# Reading a minibinder's interface with a HicB family protein

The target is a HicB family protein from Hyphomicrobiales, annotated as a predicted nuclease of the RNase H fold; the sequence shown may be just one of its domains. The binding site combines the exposed edge of a β-sheet with the helix beside it.

Target sequence: MTVTYTIHLRPEPEGGFTVLVPALPEVVSYGETREEAVEHGREAIQAVLEYYDAEGIARPEDVVPLVERVTVAA

Starting minibinder, 78 residues: SDAERKGRLRVRFKEPGKYKILVINPLDLKDYREVEVEVKEEGLNQDVYVEVRLRFAALVVDEDGRPARAEFEYRRLN

Predicted starting complex, target first:
């Protein structure tokens, strides 16, 4: 049985991506490339869900943010 | 080896309280450490820095072990 969580990859000025999880805002990871960030994010979510199970904390539902682009006068 | 590269995680809290930052090796969950932090009202928006390895998961909890909210920024150590 699998579960899906959305991740947010935030590019860092020095390179790489901070991995944030909208449904688990208390969690963070990092990867140097997009692919690595996804893999590290998967690993981090798995680790945190095991912690939740051990502590009796319910797993939250996924949160899928809506993302929009807007243009303004500069 | 790049496998032992390190970074610095900036953690910023929005509420006063006692927290723990759990830094977990996602490949071996018994390999973790706790960083205890007490945030007082006058210390809000104060940054807390935690050294992390390249492969990590970090989780912020309150003193009861329940999820707590924080803001994060990662920066590689040079």
């Amino acid at each position: 049985m699998t579960v899906t969580y959305t991740i947010h990859l935030r590019p860092e000025p020095e390179g790489g991506f901070t991995v944030l999880v909208p449904a688990l805002p208390e969690v963070v990871s990092y990867g140097e490339t997009r692919e690595e960030a996804v893999e590290h994010g998967r690993e981090a979510i798995q680790a945190v869900l095991e912690y939740y199970d051990a502590e009796g904390i319910a797993r939250p539902e996924d949160v899928v943010p809506l993302v929009e682009r807007v243009t303004v006068a500069a | 080896s790049d496998a032992e590269r390190k970074g610095r995680l900036r953690v910023r809290f929005k509420e006063p309280g006692k927290y723990k930052i759990l830094v977990i090796n996602p490949l071996d969950l018994k390999d973790y450490r706790e960083v205890e932090v007490e945030v007082k009202e006058e210390g809000l928006n104060q940054d807390v820095y935690v050294e992390v390895r390249l492969r990590f998961a970090a989780l912020v909890v309150d003193e009861d072990g329940r999820p707590a909210r924080a803001e994060f920024e990662y920066r590689r150590l040079n």

Every structure and outcome here comes from a computer prediction, and none has been measured in the laboratory.

Initially, the binder's strand from Phe56 to Val61 runs along the target's edge, with backbone hydrogen bonds to Glu26, Val28 and Ser29. Other binder contacts reach the target's helix, from His40 to Tyr52, and its sheet face around Tyr30. Each trial mutates the current lead, meaning the best binder so far, and is compared with it.

## The strand edge and its flanks

Trial 1 combines F56A and A68N, and the design ranks far worse. The binder's Phe56 normally lies against the target's Val28, Ser29 and Tyr30, while binder Ala68 only grazes target Glu26. Losing the ring is a plausible cause, but the model cannot place this variant reliably, so its contacts are unknown.

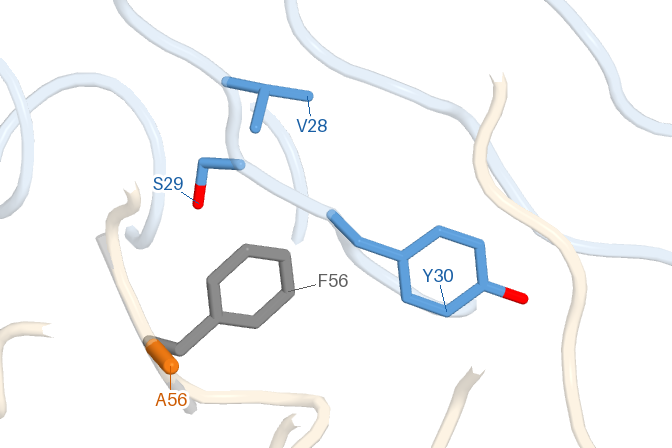
F56A beside target Val28, Ser29 and Tyr30, with the old side chain in gray, the new in orange and target residues in blue. These views use one predicted model apiece and draw its polar contacts as dashes; only those that persist from model to model count as bonds in the text.

Trial 2, P26R with A57L, is predicted to be damaging. Like the proline before it, binder Arg26 meets target Glu43, now through a salt bridge, and it also hydrogen-bonds to target His40. However, binder Arg55 loses its own bond to His40, so the gain may be only an exchange. Binder Leu57 touches target Ala44 just as alanine does.

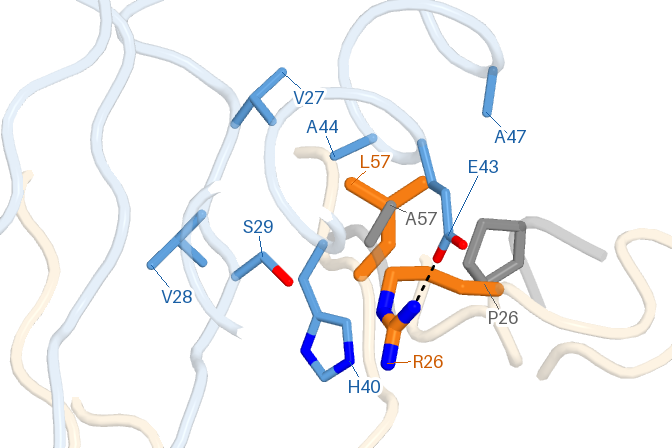
P26R and A57L near target Ser29, His40, Glu43 and Ala44.

In trial 3, R5L and F72M make a design that is less likely to bind, by the model. Leucine gives up the salt bridge from binder Arg5 to target Glu32. Binder Met72 still covers target Glu26 and Val28, and adds Val27, but lacks Phe72's backbone bond to target Arg10. The backbone pairing with target Glu26 and Val28 also disappears, suggesting a loosened strand edge.

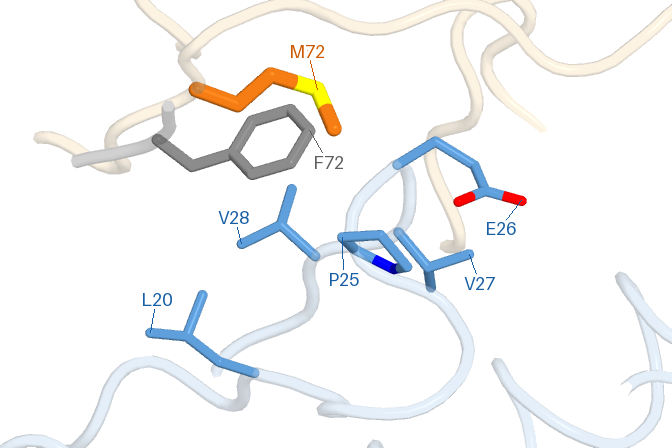
F72M among target Leu20, Glu26, Val27 and Val28.

Trial 4 tests Y74F alone, which is predicted to be advantageous and gives a new lead. Either ring at binder position 74 rests on target Tyr30, so the hydroxyl appears unnecessary. Elsewhere, binder Arg55 loses its bond to target His40, while binder Glu73 no longer sits close to target Glu12. Relief of that like-charge repulsion may contribute.

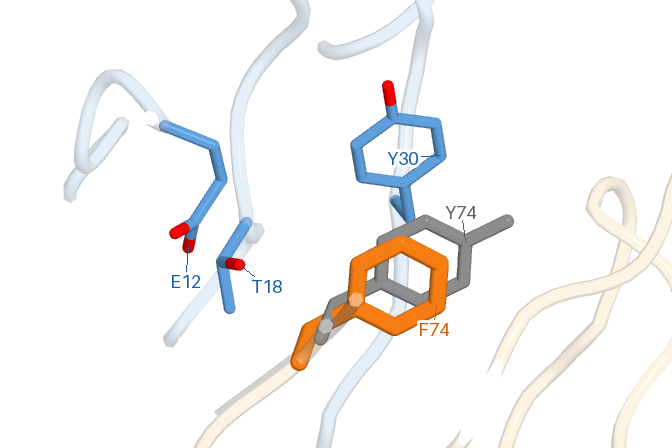
Y74F beside target Glu12, Thr18 and Tyr30.

With R55T and A68G, trial 5 ranks better, and both mutations join the current lead. Binder Thr55 keeps arginine's contact with target His40 but surrenders salt bridges to target Glu39 and Glu43. Binder Gly68, like alanine, hardly meets target Glu26. The contacts do not explain the gain, though exposed salt bridges often contribute little because water competes for the charges.

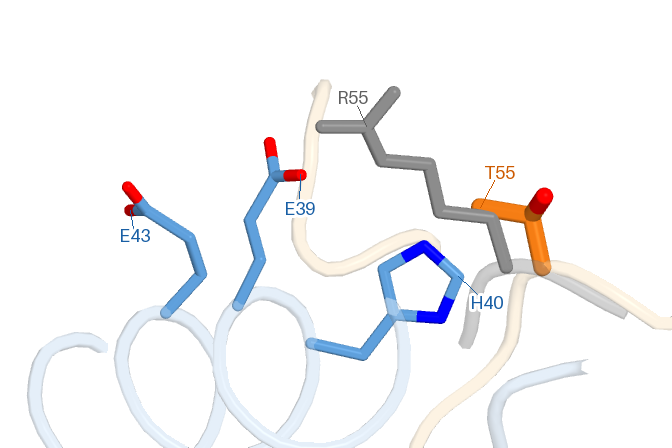
R55T beside target Glu39, His40 and Glu43.

## The paired strand and the sheet face

Trial 6 pairs R5D with A58G and ranks worse. Binder Asp5 puts a negative charge near target Glu32, replacing attraction with repulsion. Binder Gly58 preserves the backbone bond to target Val28, but glycine generally makes a strand less stable. Either effect could account for the decline.

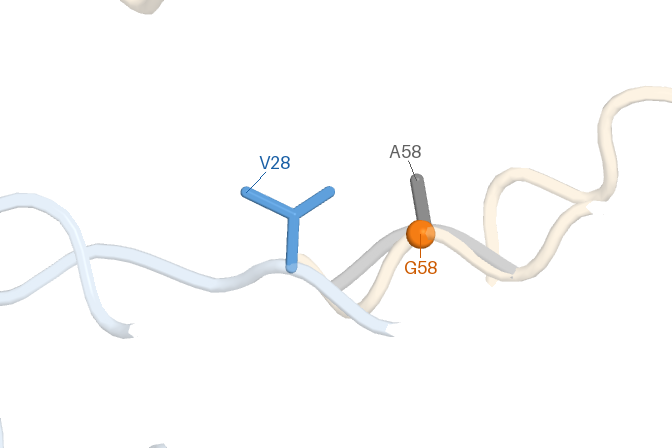
A58G opposite target Val28.

F56Q and A57P, in trial 7, are predicted to be very damaging. Binder Gln56 finds no lasting contact, losing phenylalanine's packing on target Ser29 and Tyr30 and its backbone bond to Ser29. Binder Pro57 touches Ser29 as well as target Ala44, but proline has no amide hydrogen and fits poorly within a strand.

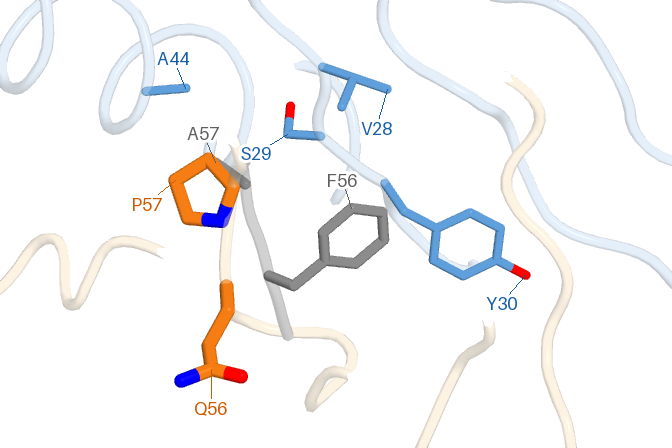
A57P and F56Q near target Val28, Ser29, Tyr30 and Ala44.

Trial 8 introduces A58I and G68A, leaving the design less likely to bind, by the model. Binder Ile58 retains the backbone bond to target Val28 and adds side-chain packing there, while binder Ala68 remains at the fringe of target Glu26. The added contact does not explain the result. Since the trial undoes part of trial 5, losing glycine in the loop may matter.

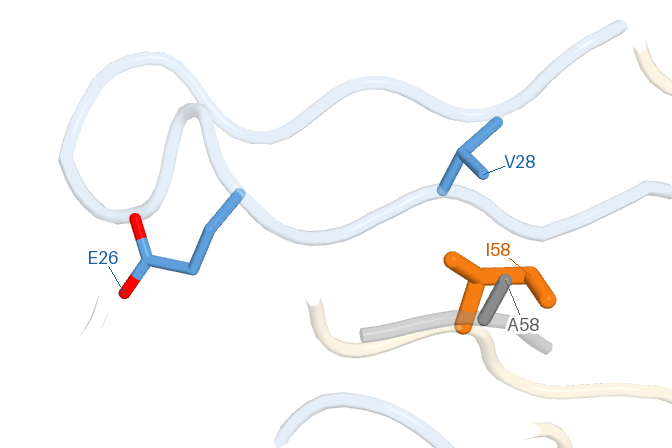
A58I beside target Glu26 and Val28.

Trial 9, F74H with R75L, ranks worse. Binder His74 leaves target Tyr30 for Arg10. Binder position 75, previously just brushing target Glu14, now packs on Tyr30 and makes a backbone bond to target Thr18. Binder Leu9 and Leu54 also lose their packing on the target, so this side of the interface seems to have shifted into a poorer fit.

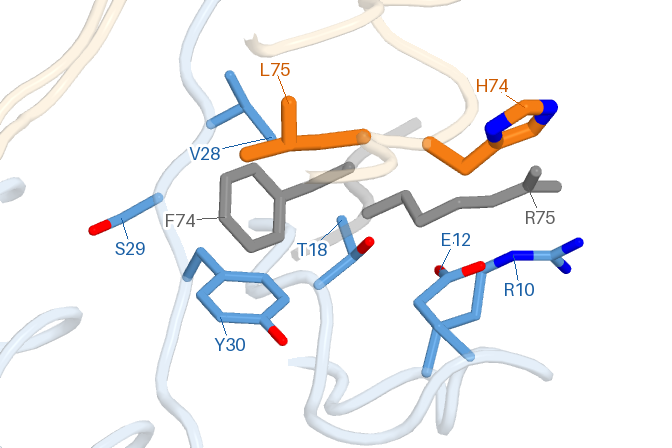
F74H and R75L near target Arg10, Thr18 and Tyr30, with the old binder superimposed on the new pose.

## Between the target's edge and its helix

In trial 10, L59F and A70V produce a design that is more likely to bind, by the model, and it becomes the current lead. Binder Phe59 keeps leucine's contacts with target Glu26, Val48 and Tyr51, trading Tyr52 for Val27. Binder Leu22 and Val61 also regain target Tyr51. The ring may fill this largely hydrophobic hollow better. Binder Val70 only skims target Pro25 and Glu26, but valine suits strands and could share the credit.

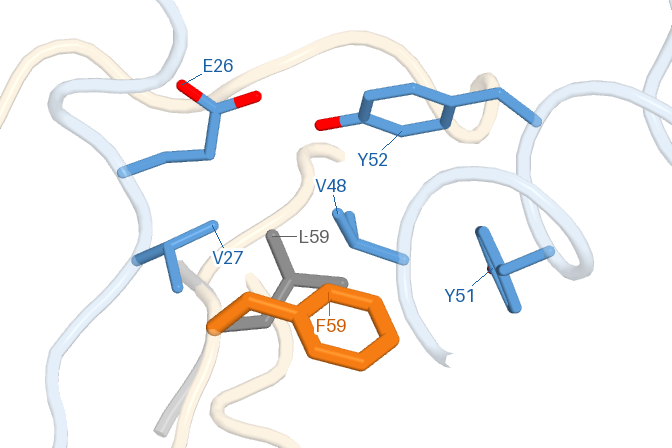
L59F among target Glu26, Val27, Val48, Tyr51 and Tyr52.

Trial 11 brings R66D and V70E, which are predicted to be strongly damaging. Direct contacts remain marginal, with binder position 66 near target Ile57 and position 70 near target Pro25 and Glu26. Binder Leu22 loses target Tyr51, and binder Phe72 loses target Leu20. Added negative charge probably suits this acidic target poorly, especially beside Glu26.

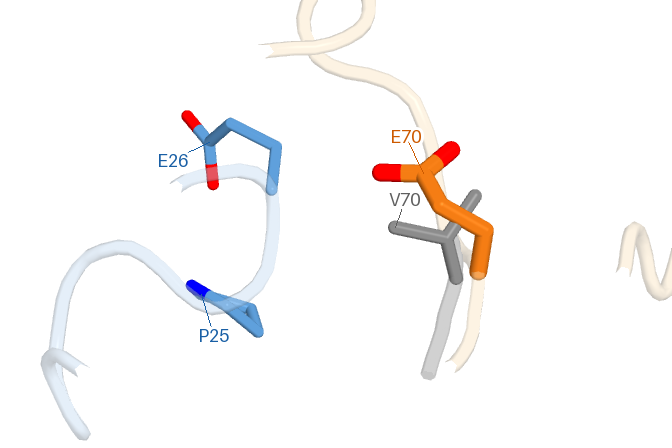
V70E beside target Pro25 and Glu26.

The V61M and R76F design of trial 12 ranks worse. Binder Met61 meets target Tyr51 as valine does, although binder Leu22 loses that contact. Binder Phe76 keeps target Tyr30 and packs on Glu14 and Gly15, but cannot make arginine's hydrogen bond to the Glu14 backbone. A positively charged donor may suit this acidic loop better.

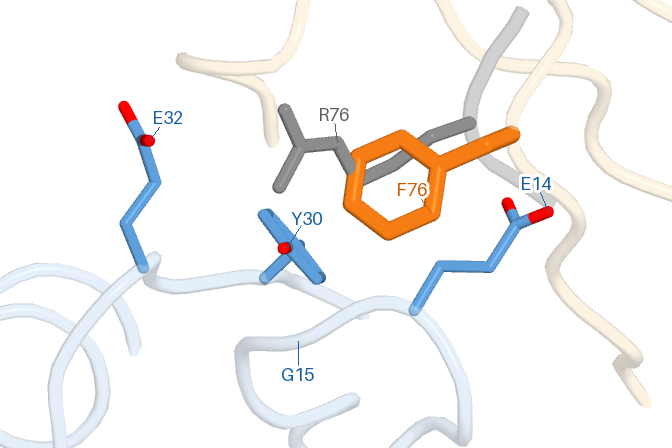
R76F near target Glu14, Gly15, Tyr30 and Glu32.

Trial 13 isolates A57S, and it is predicted to be damaging. Binder Ser57 stays against target Ala44 and adds a hydrogen bond to target Ser29, yet neighbouring binder Phe56 stops packing on Ser29. Together with the leucine and proline trials, this suggests a snug spot best suited to a plain methyl group.

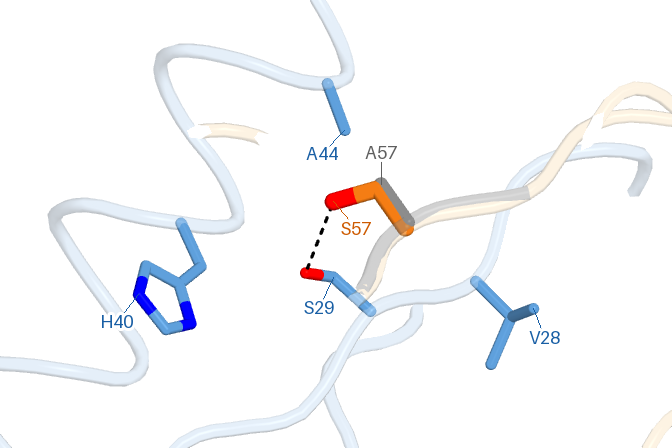
A57S near target Val28, Ser29, His40 and Ala44.

L27T and G68K, in trial 14, rank worse. Binder position 27 exchanges a glancing contact with target His40 for one with Glu43. Binder Lys68 forms no salt bridge to the nearby target Glu26, and binder Leu22 slips off target Tyr51. The contacts offer little explanation, although a preference for glycine would fit all the trials at position 68.

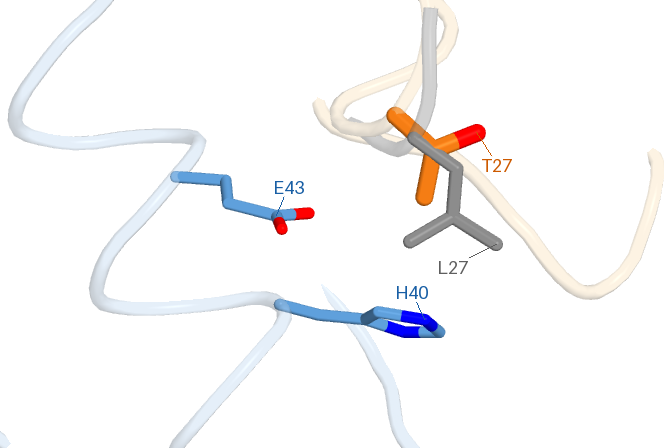
L27T beside target His40 and Glu43.

Trial 15 combines F59I and P67Q, and the design is much less likely to bind, by the model. Binder Ile59 touches target Ala47 and Val48 but loses the ring's reach to Glu26, Val27 and Tyr51. Binder Gln67 keeps target Glu26 while losing proline's contact with Tyr52. Both mutations thus withdraw packing from the helix's tyrosines, a likely reason for the drop.

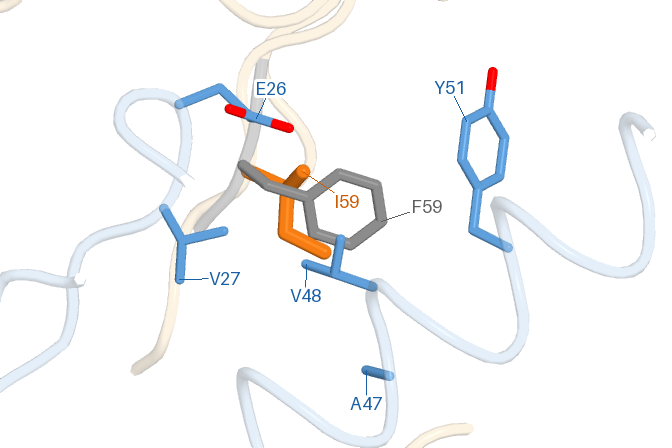
F59I among target Glu26, Val27, Ala47, Val48 and Tyr51.

V60R, the only mutation in trial 16, ranks far worse. In the current lead, binder Val60 pairs with the backbone of target Glu26. Arginine might seem a natural partner for glutamate, but the model finds no trustworthy arrangement for this complex. Perhaps the compact, β-branched valine is needed to support the strand or the binder's fold.

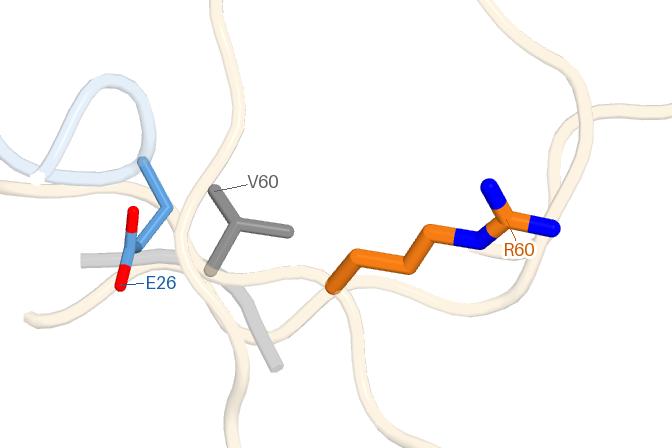
V60R near target Glu26, with the variant superimposed on the earlier design's pose.

## The binder's N-terminal strands and their neighbours

Trial 17, R5S with L9Y, is predicted to be severely damaging. Binder Ser5 loses the salt bridge to target Glu32. Binder Tyr9 keeps leucine's contact with target Val28 and adds packing and a hydrogen bond to Thr18. Meanwhile, the binder's loops lose contacts with target Tyr30 and His40, hinting that the larger ring displaces the binder.

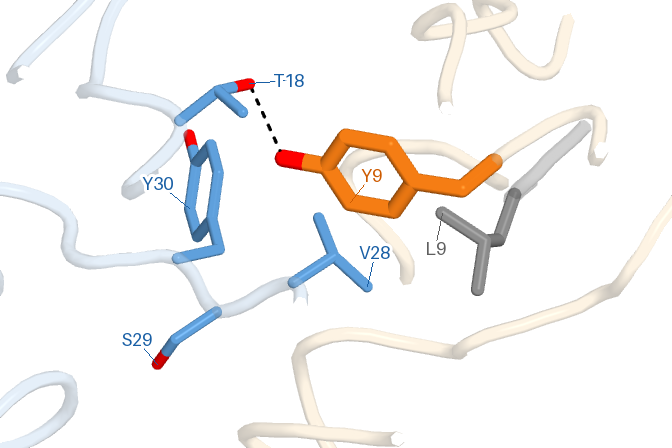
L9Y near target Thr18, Val28, Ser29 and Tyr30.

In trial 18, L22I and F56N rank worse. Binder Ile22 preserves the contact with target Tyr51. Binder Asn56 scarcely reaches target Ser29, losing both the backbone bond there and the packing on Tyr30. Each replacement of Phe56 accompanies a decline, which points to the ring's importance, although none is tested alone.

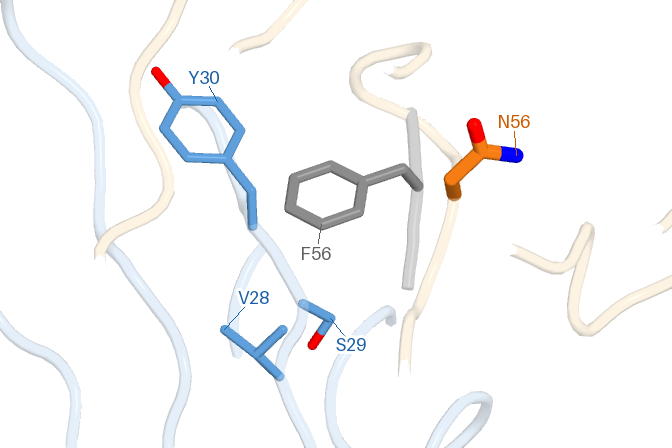
F56N beside target Val28, Ser29 and Tyr30.

Trial 19 tests K20E, which is predicted to be tolerated: it ranks about level, and the current lead stays. Binder Lys20 only brushes target Tyr51, and glutamate makes no persistent contact. Reversing a charge seems to matter little at so peripheral a position.

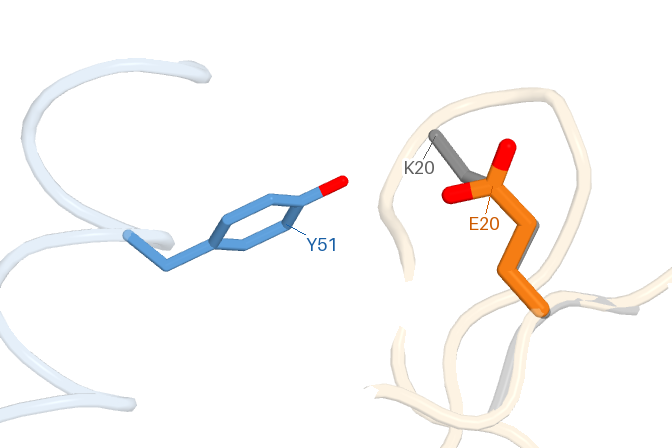
K20E near target Tyr51.

## What this target wants from a binder

The best design comes from trial 10 and carries R55T, L59F, A68G, A70V and Y74F. It ranks far better than the start, and its interface is predicted with confidence.

Final sequence: SDAERKGRLRVRFKEPGKYKILVINPLDLKDYREVEVEVKEEGLNQDVYVEVRLTFAAFVVDEDGRPGRVEFEFRRLN

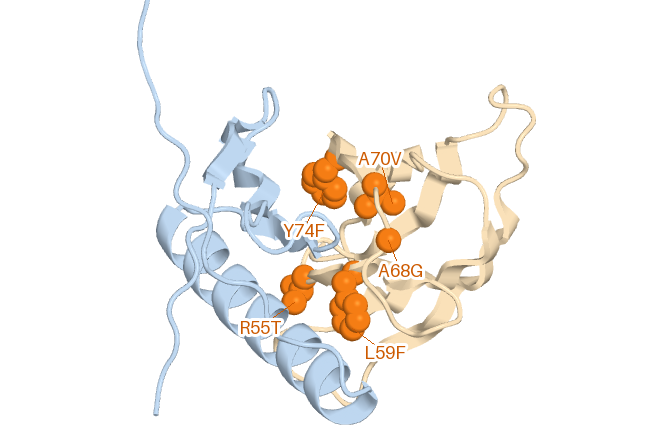
The final complex, with the target in pale blue, the binder in pale orange and side chains that differ from the start as orange spheres.

The predictions favor a binder strand that extends the target's sheet, with binder positions 56, 58 and 60 making backbone bonds to target Ser29, Val28 and Glu26. Along that strand, they favor phenylalanine at 56 against target Tyr30, alanine at 57 against target Ala44, and valine at 60. Alanine at 58, and phenylalanine at 59 reaching target Val48 and Tyr51, are also favored, on evidence from paired mutations.

Around this core, the best model places binder Phe72 over target Leu20 and Val28, binder Phe74 on target Tyr30, and binder Pro67 against target Tyr52, with glycine next in the loop. Binder Arg5 and Arg76 meet target Glu32 and the Glu14 backbone, whereas the salt bridges from binder position 55 appear dispensable.

The predictions argue against small or polar replacements for the interface phenylalanines, proline or glycine within the paired strand, arginine at binder position 60, and acidic side chains near target Glu26 or Glu32. They also discourage pursuing a new hydrogen bond at the expense of existing packing.